# Fitting a nanobody to a TfoX N-terminal domain

How does a binder grip a surface that mixes oily side chains with charged ones? It must cover the first kind without leaving the second stranded, away from both water and a partner. Here the target is a bacterial TfoX N-terminal domain-containing protein and the binder is a nanobody. Every structure and every effect on binding below is computed by a predictive model, not measured.

Target sequence: MRPEVVAFLCSLPEVYVRRMFGADCFLVGGRMFAFAYGGYLVLRLPGREYGEALALPGARPFYLRPGVPFGRWVEVPEDMAAADPAFPLARAAYEAVLAEGPQRERRGVRRRRHHPSRI

Starting nanobody: QVQLVESGGGLVQAGGSLRLSCAASRSTSIILYMGWYRQAPGKQRELVADIDLYGITEYADSVKGRFTIARDNAKNTAYLQMNSLKPEDTAVYYCNALAADEDFRELWGQGTQVTVSS

In silico complex, binder last:
């Protein structure tokens, strides 16, 4: 994954990284919003941004199981994810995951900042 | 919905062995990752071992060669074999998992005490 994308994701408040599947996975509040896999940044996006991301060259729905798109997750080529230095899609994924907090008590989700992470 | 059920902790003499188990019960979710963290009194919680859906493992340097993690994907269960236990391994061991259904959620068990007497 392009270093500037990783640096941006790690600069976001309360973001932590877990290495899974040989991939870096980006979480906040116990929820993953992004991971780097096979030359893609894979993002959980709100409905409007999901549709916009799918229109990008080389983007496609993420499939955990064959035949069924996995929620609102989209594979974005790393060059497309890094094309705008403001990283608007990565920011949208992060902000969407945060916005779900008021309807779900986040106190039940363990805080990971004290965790001795590889990052 | 998904619950982690831990077992296998206890008291053991130095040089002994224990086997921890962690099962993700009654899940329609895919369990992408399972592992253990431990926390001794006055210390930060640290990674012990983890294993992904494909069998890729990671170990803390302090346990390499002594501990082995394995998983049974059919049962959504992970096992931590702890050999050559030392008093320094005394801690509460917490199962950790990443579950996927339409989102990715991190799960924690309640913890199990492992005590290694000299």

Numbering runs sequentially along each chain, not by an antibody scheme. Each trial makes replacements in the template, the best design so far. The first template has no reliably modelled position on the target.

## Trial 1

E106W exchanges an acid in the binder's CDR3 loop, with no assignable contacts, for a large aromatic. Is it a help, a hindrance or neither?

Result: Neither, as predicted, and the template stays. The complex remains unresolved, so the tie says little about this position.

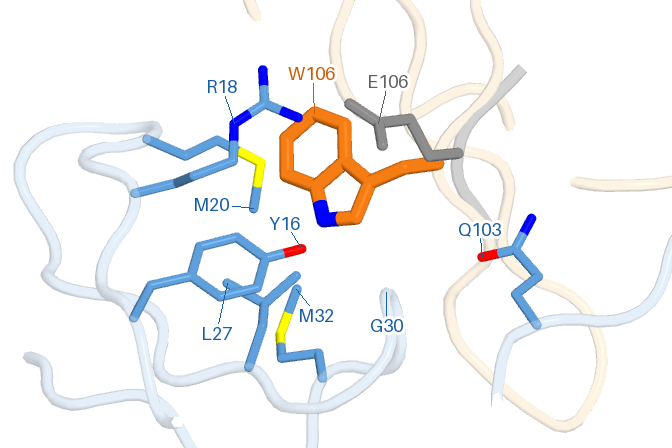
E106W near target Y16, R18 and G30, with the old side chain gray, the new one orange and target residues blue. In every panel, a dashed line is a polar contact in that particular model; only those that persist from model to model count as bonds in the text.

## Trial 2

D52Y in CDR2 and A100L in CDR3 add hydrophobic bulk where the binder's partners are unknown. Would they disrupt binding?

Result: Yes, predicted binding weakens, and both are dropped. With neither complex placed reliably, no contacts explain the loss.

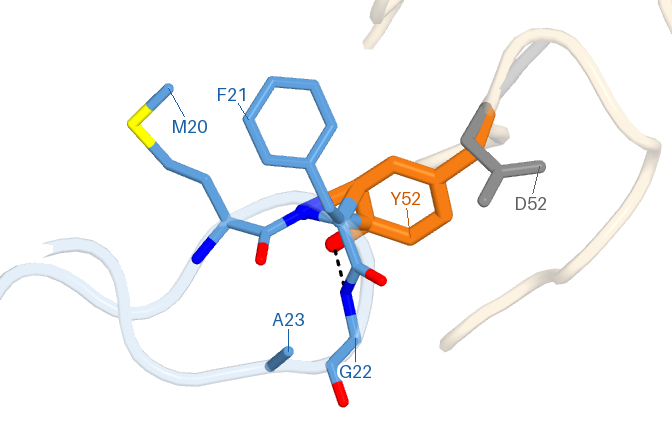
D52Y near target M20 and F21, with the old binder laid onto the new pose.

## Trial 3

R105W replaces a positive CDR3 side chain, its contacts also unknown, with an indole ring. Does binding go down?

Result: No, it is predicted to go up, and R105W enters the template. A credible complex appears, with binder W105 against target R31. An arginine would probably repel that neighbour, whereas an aromatic face can lie favorably along it.

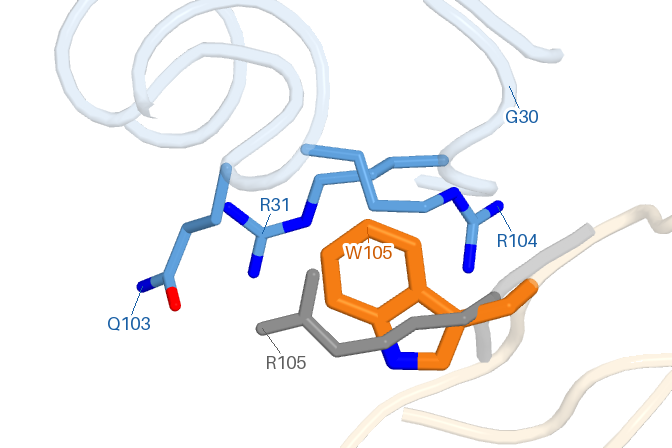
R105W beside target G30 and R31.

## Trial 4

F104I and E106V both alter CDR3. Binder F104 nestles among target M32, F35, F62, F70 and W73, and pairs its backbone with M32. Binder E106 forms a salt bridge with target R18 and hydrogen bonds to Y16 and the G30 backbone. Would these replacements hurt?

Result: Yes, they are predicted to hurt badly, and neither is kept. The complex loses definition. Isoleucine may fill the pocket poorly and valine cannot pair with arginine, but this trial cannot divide the blame.

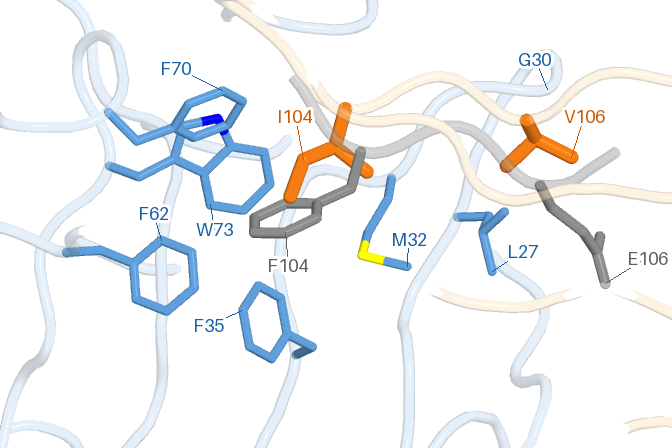
F104I and E106V with target G30, M32, F35, F70 and W73.

## Trial 5

Y33H changes a CDR1 residue resting on target M20, and L98Y a CDR3 residue touching target M20 and F21. Do they sacrifice binding strength?

Result: Yes, a great deal of predicted strength, so the template stands. No dependable arrangement survives. Histidine may be too polar for this oily patch, or tyrosine too bulky.

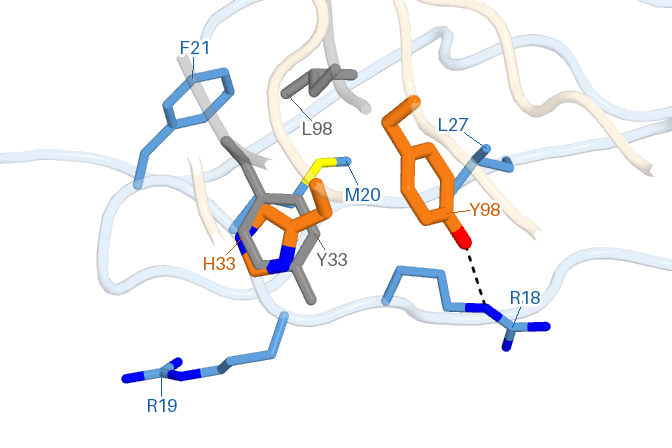
L98Y and Y33H near target M20 and F21.

## Trial 6

F104M puts a flexible thioether where the binder's ring meets target M32, F35, F62, F70 and W73. What is the verdict: help, hindrance or neither?

Result: A predicted help, and F104M joins the template. The binder shifts, losing target F62 but keeping the other four contacts and the backbone bond to M32. Unbranched methionine plausibly molds itself to the pocket better than a rigid ring does.

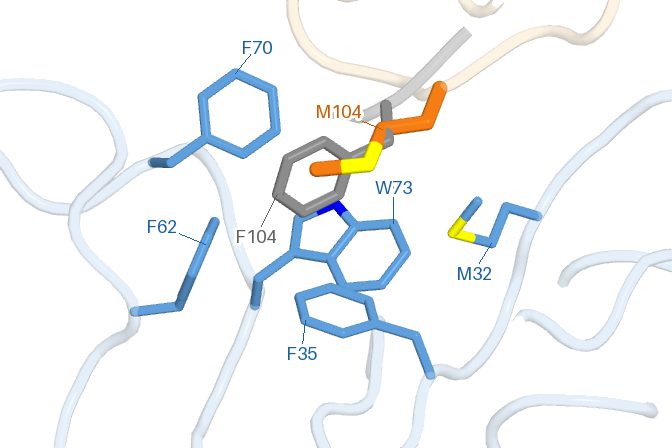
F104M among target M32, F35, F62, F70 and W73.

## Trial 7

T28R changes a CDR1 residue with no lasting contact. D103Y removes a CDR3 acid that bridges target R31 and R44 but sits near the like charge of target E100. Would the pair disrupt binding?

Result: No, predicted binding looks undisturbed, and the template is unchanged. Binder R28 finds no partner, while Y103 lies against all three target residues and hydrogen bonds to E100. As the pose moves, binder Y54 and E102 gain hydrogen bonds and I30 leaves target R65. These gains and the relieved repulsion may offset the lost salt bridges.

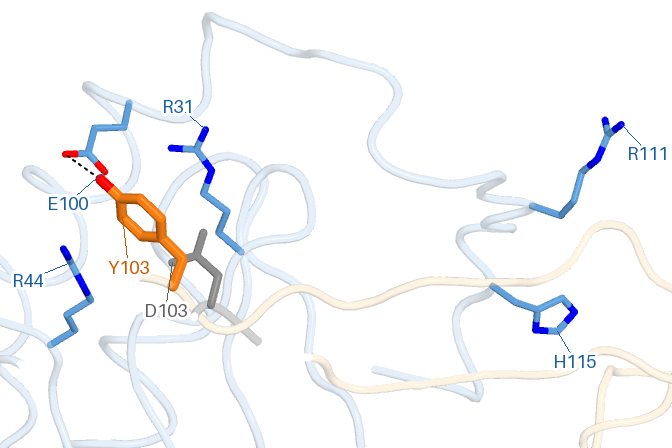
D103Y with target R31, R44 and E100.

## Trial 8

S27D alters a CDR1 residue that makes no consistent contact. N96R alters the base of CDR3, where the asparagine hydrogen bonds to target R18. Does binding drop?

Result: Yes, steeply in the prediction, and both are discarded. The binder no longer settles on the target. A long positive side chain facing target R18 is the likelier cause, though it is not tested alone.

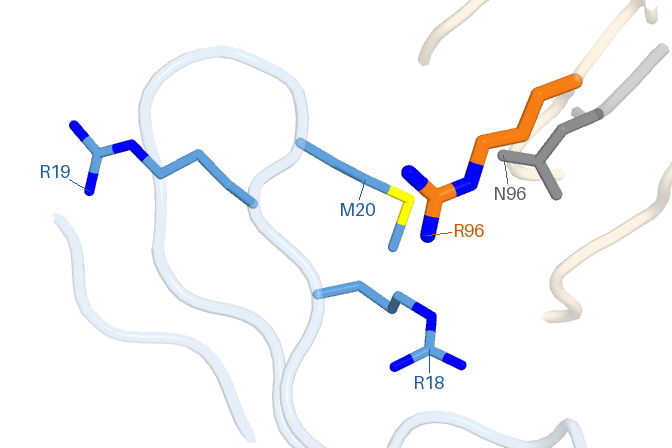
N96R near target R18, R19 and M20.

## Trial 9

D101Y and E102D change neighbouring CDR3 acids. Binder D101 grazes target F70, and E102 grazes target F70 and W73. Would this hurt how the binder sticks?

Result: Yes, it is expected to hurt, and the template stays. In a shifted pose, binder Y101 only brushes target F70 and E105, while D102 has no regular partner. The ring seems to add bulk without finding a place to bury it.

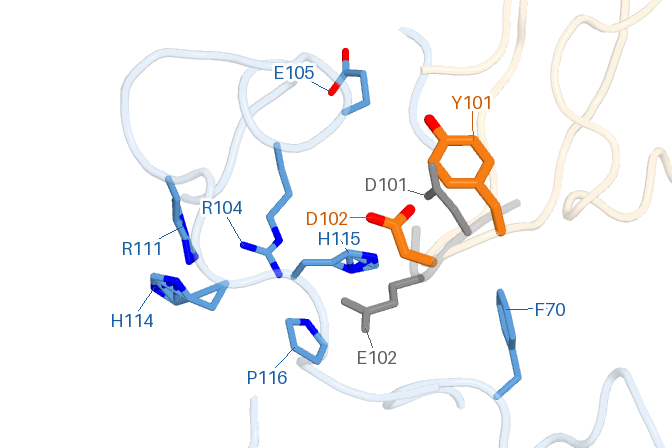
D101Y and E102D with target F70, R104 and E105.

## Trial 10

Y33F removes just the hydroxyl from the CDR1 ring that rests on target M20. Is binding strength sacrificed?

Result: Yes, the predicted loss is large, and the tyrosine stays. The pose moves, yet binder F33 still meets target M20, so the contacts do not explain the drop. Both variants lacking this tyrosine fare badly, suggesting that its hydroxyl matters.

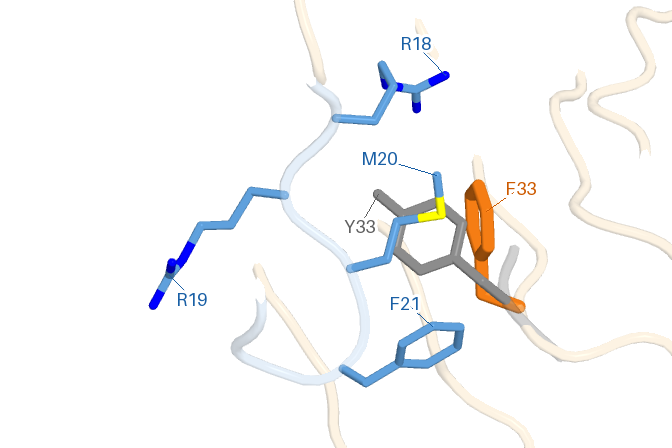
Y33F near target M20 and F21.

## Trial 11

E102D alone shortens the binder acid that skims target F70 and W73. Does it help, hinder or do neither?

Result: Neither, really, by prediction, so it is not adopted. The binder repositions, and its D102 backbone hydrogen bonds to target R44. Binder D103 trades its salt bridge with target R44 for one with R104, while binder I30 and D52 lose packing contacts. The exchanges apparently cancel, which points to D101Y as the liability in trial 9.

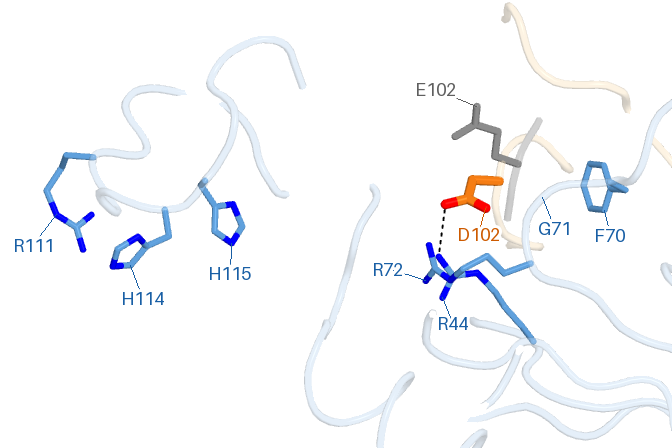
E102D with target R44, F70 and G71.

## Trial 12

D52S puts a small neutral side chain in place of the CDR2 acid lying against target F21. Would it disrupt binding?

Result: No, modelled binding is about the same, and the template holds. Binder S52 keeps the contact, and a shift brings Y33 onto target F21 too. The charge here appears dispensable.

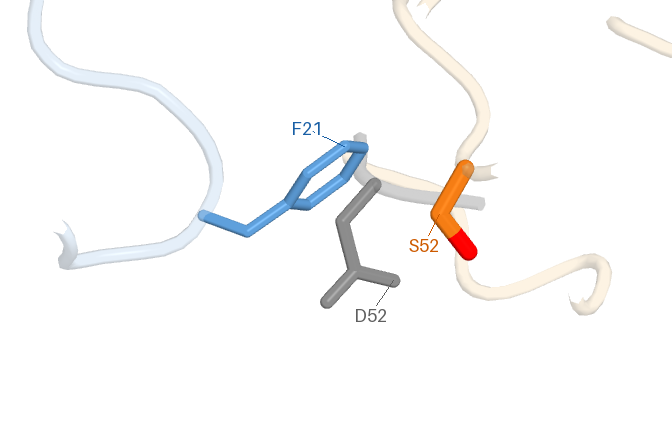
D52S beside target F21.

## Trial 13

D101K reverses a binder charge at the edge of target F70, while E102D shortens the acid skimming target F70 and W73. Does binding go down?

Result: No, the prediction rises, and both enter the template. Binder K101 still only grazes target F70, but the D102 backbone hydrogen bonds to target R44 and W73. The pose shifts, binder Y33 reaches target F21, binder I30 and D52 lose packing, and D103 loses its bridge to target R44. Since E102D alone is neutral, the lysine or the combination probably supplies the gain, though no lysine contact explains it.

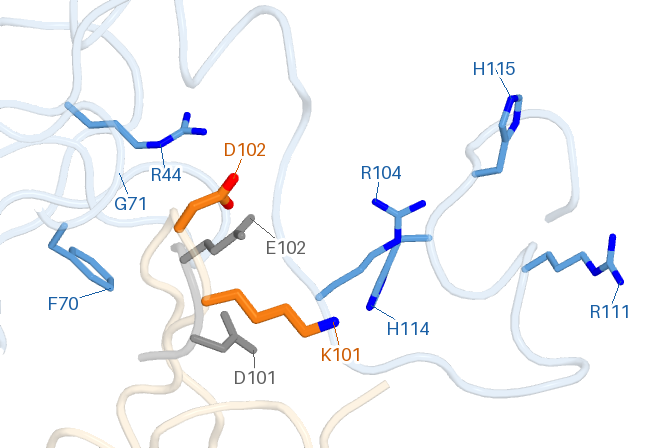
E102D and D101K with target R44, F70 and R104.

## Trial 14

E106V now comes alone. Binder E106 bridges target R18, hydrogen bonds to Y16 and the G30 backbone, and lies against L27. Would valine hurt?

Result: Yes, it is predicted to hurt severely, and the glutamate stays. The model can no longer place the binder with confidence. Valine offers neither the salt bridge nor the side-chain hydrogen bond, which likely anchor the loop. This replacement could account for trial 4 by itself, leaving F104I unjudged.

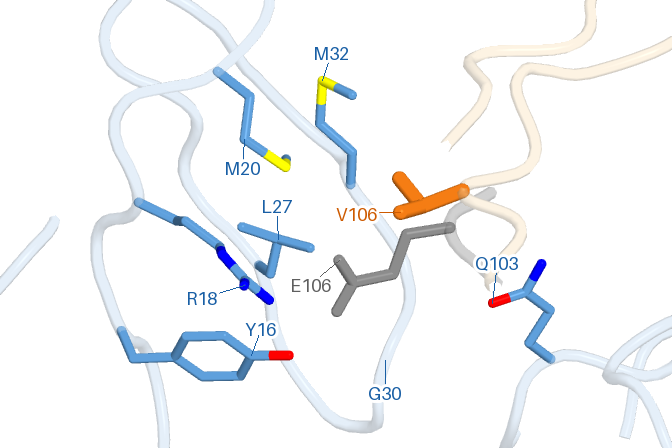
E106V with target Y16, R18, L27 and G30.

## Trial 15

L32F enlarges a CDR1 residue touching target F21 and L64. Y54Q replaces a CDR2 tyrosine that hydrogen bonds to the target L64 backbone. Do they cost binding strength?

Result: Yes, the computed cost is heavy, and neither is kept. Binder F32 retains only target L64, and Q54 makes no stable contact. Binder D102 also loses its bond to target W73, and E106 its packing against target Y16. Either replacement may unseat the wider interface.

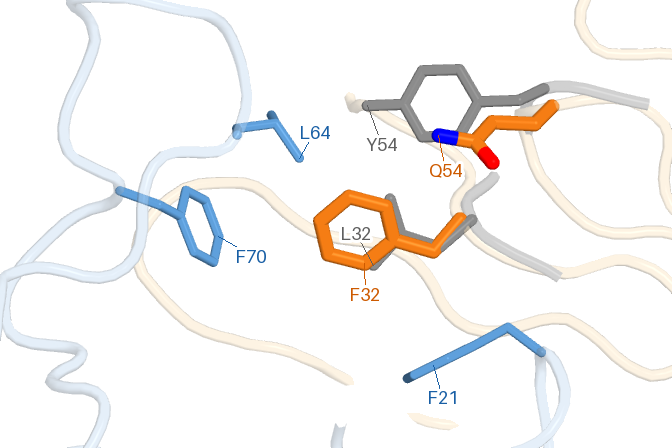
L32F and Y54Q with target F21, L64 and F70.

## Trial 16

D52S returns, at a binder position now only brushing target F21, together with L107I, at a CDR3 position with no persistent contact. Are they a help, a hindrance or neither?

Result: A predicted help, and both join the template. Binder S52 still brushes target F21, I107 lightly meets target R106, and I30 leaves target L64 as the pose adjusts. These faint contacts explain little. Isoleucine may favor an extended backbone beside binder E106, but D52S is neutral only on an earlier template, so the credit remains uncertain.

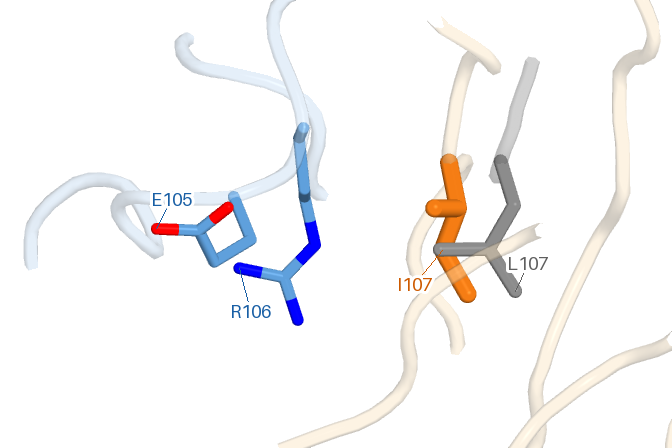
L107I near target E105 and R106.

## Trial 17

W105Y shrinks the CDR3 aromatic that lies against target R31 and R106. Would it disrupt binding?

Result: Yes, predicted binding weakens, and the tryptophan stays. Binder Y105 keeps target R31 but loses R106. The broader indole presumably spans both arginines where a single ring cannot.

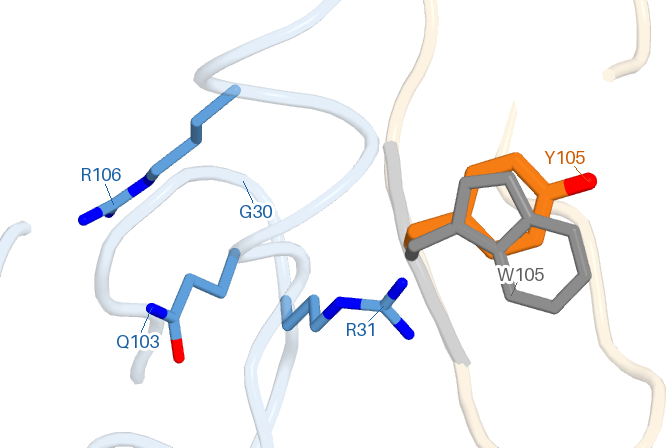
W105Y with target R31 and R106.

## What this target favors

The best design is the template from trial 16, carrying D52S, D101K, E102D, F104M, R105W and L107I. Its interface is confidently modelled, and its predicted binding is far better than the start's.

Final nanobody: QVQLVESGGGLVQAGGSLRLSCAASRSTSIILYMGWYRQAPGKQRELVADISLYGITEYADSVKGRFTIARDNAKNTAYLQMNSLKPEDTAVYYCNALAAKDDMWEIWGQGTQVTVSS

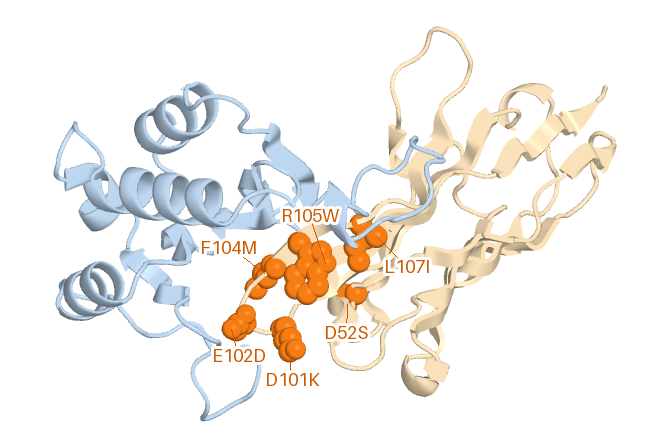
The final complex, with the target pale blue, the binder pale orange and side chains that differ from the start as orange spheres.

The predictions favor an interface carried by binder positions 104 to 106, with backbone bonds to target M32 and G30. Position 104 suits a flexible hydrophobe among target M32, F35, F70 and W73. Position 105 suits a broad aromatic against target R31 and R106, and position 106 a glutamate facing target R18 and Y16.

Around this core, they favor keeping binder Y33 and L98 over target M20 and F21, binder L32 against target L64, and the hydrogen bonds from binder Y37 and N96 to target R18. Binder positions 52 and 103 look more forgiving, and lysine at 101 does well alongside aspartate at 102.

The predictions argue against removing the acid at binder 106 or the hydroxyl at 33, and against shrinking the ring at 105. Less certainly, they discourage tyrosine at 101, extra bulk at 32 or 98, and positive side chains aimed at the target's arginines.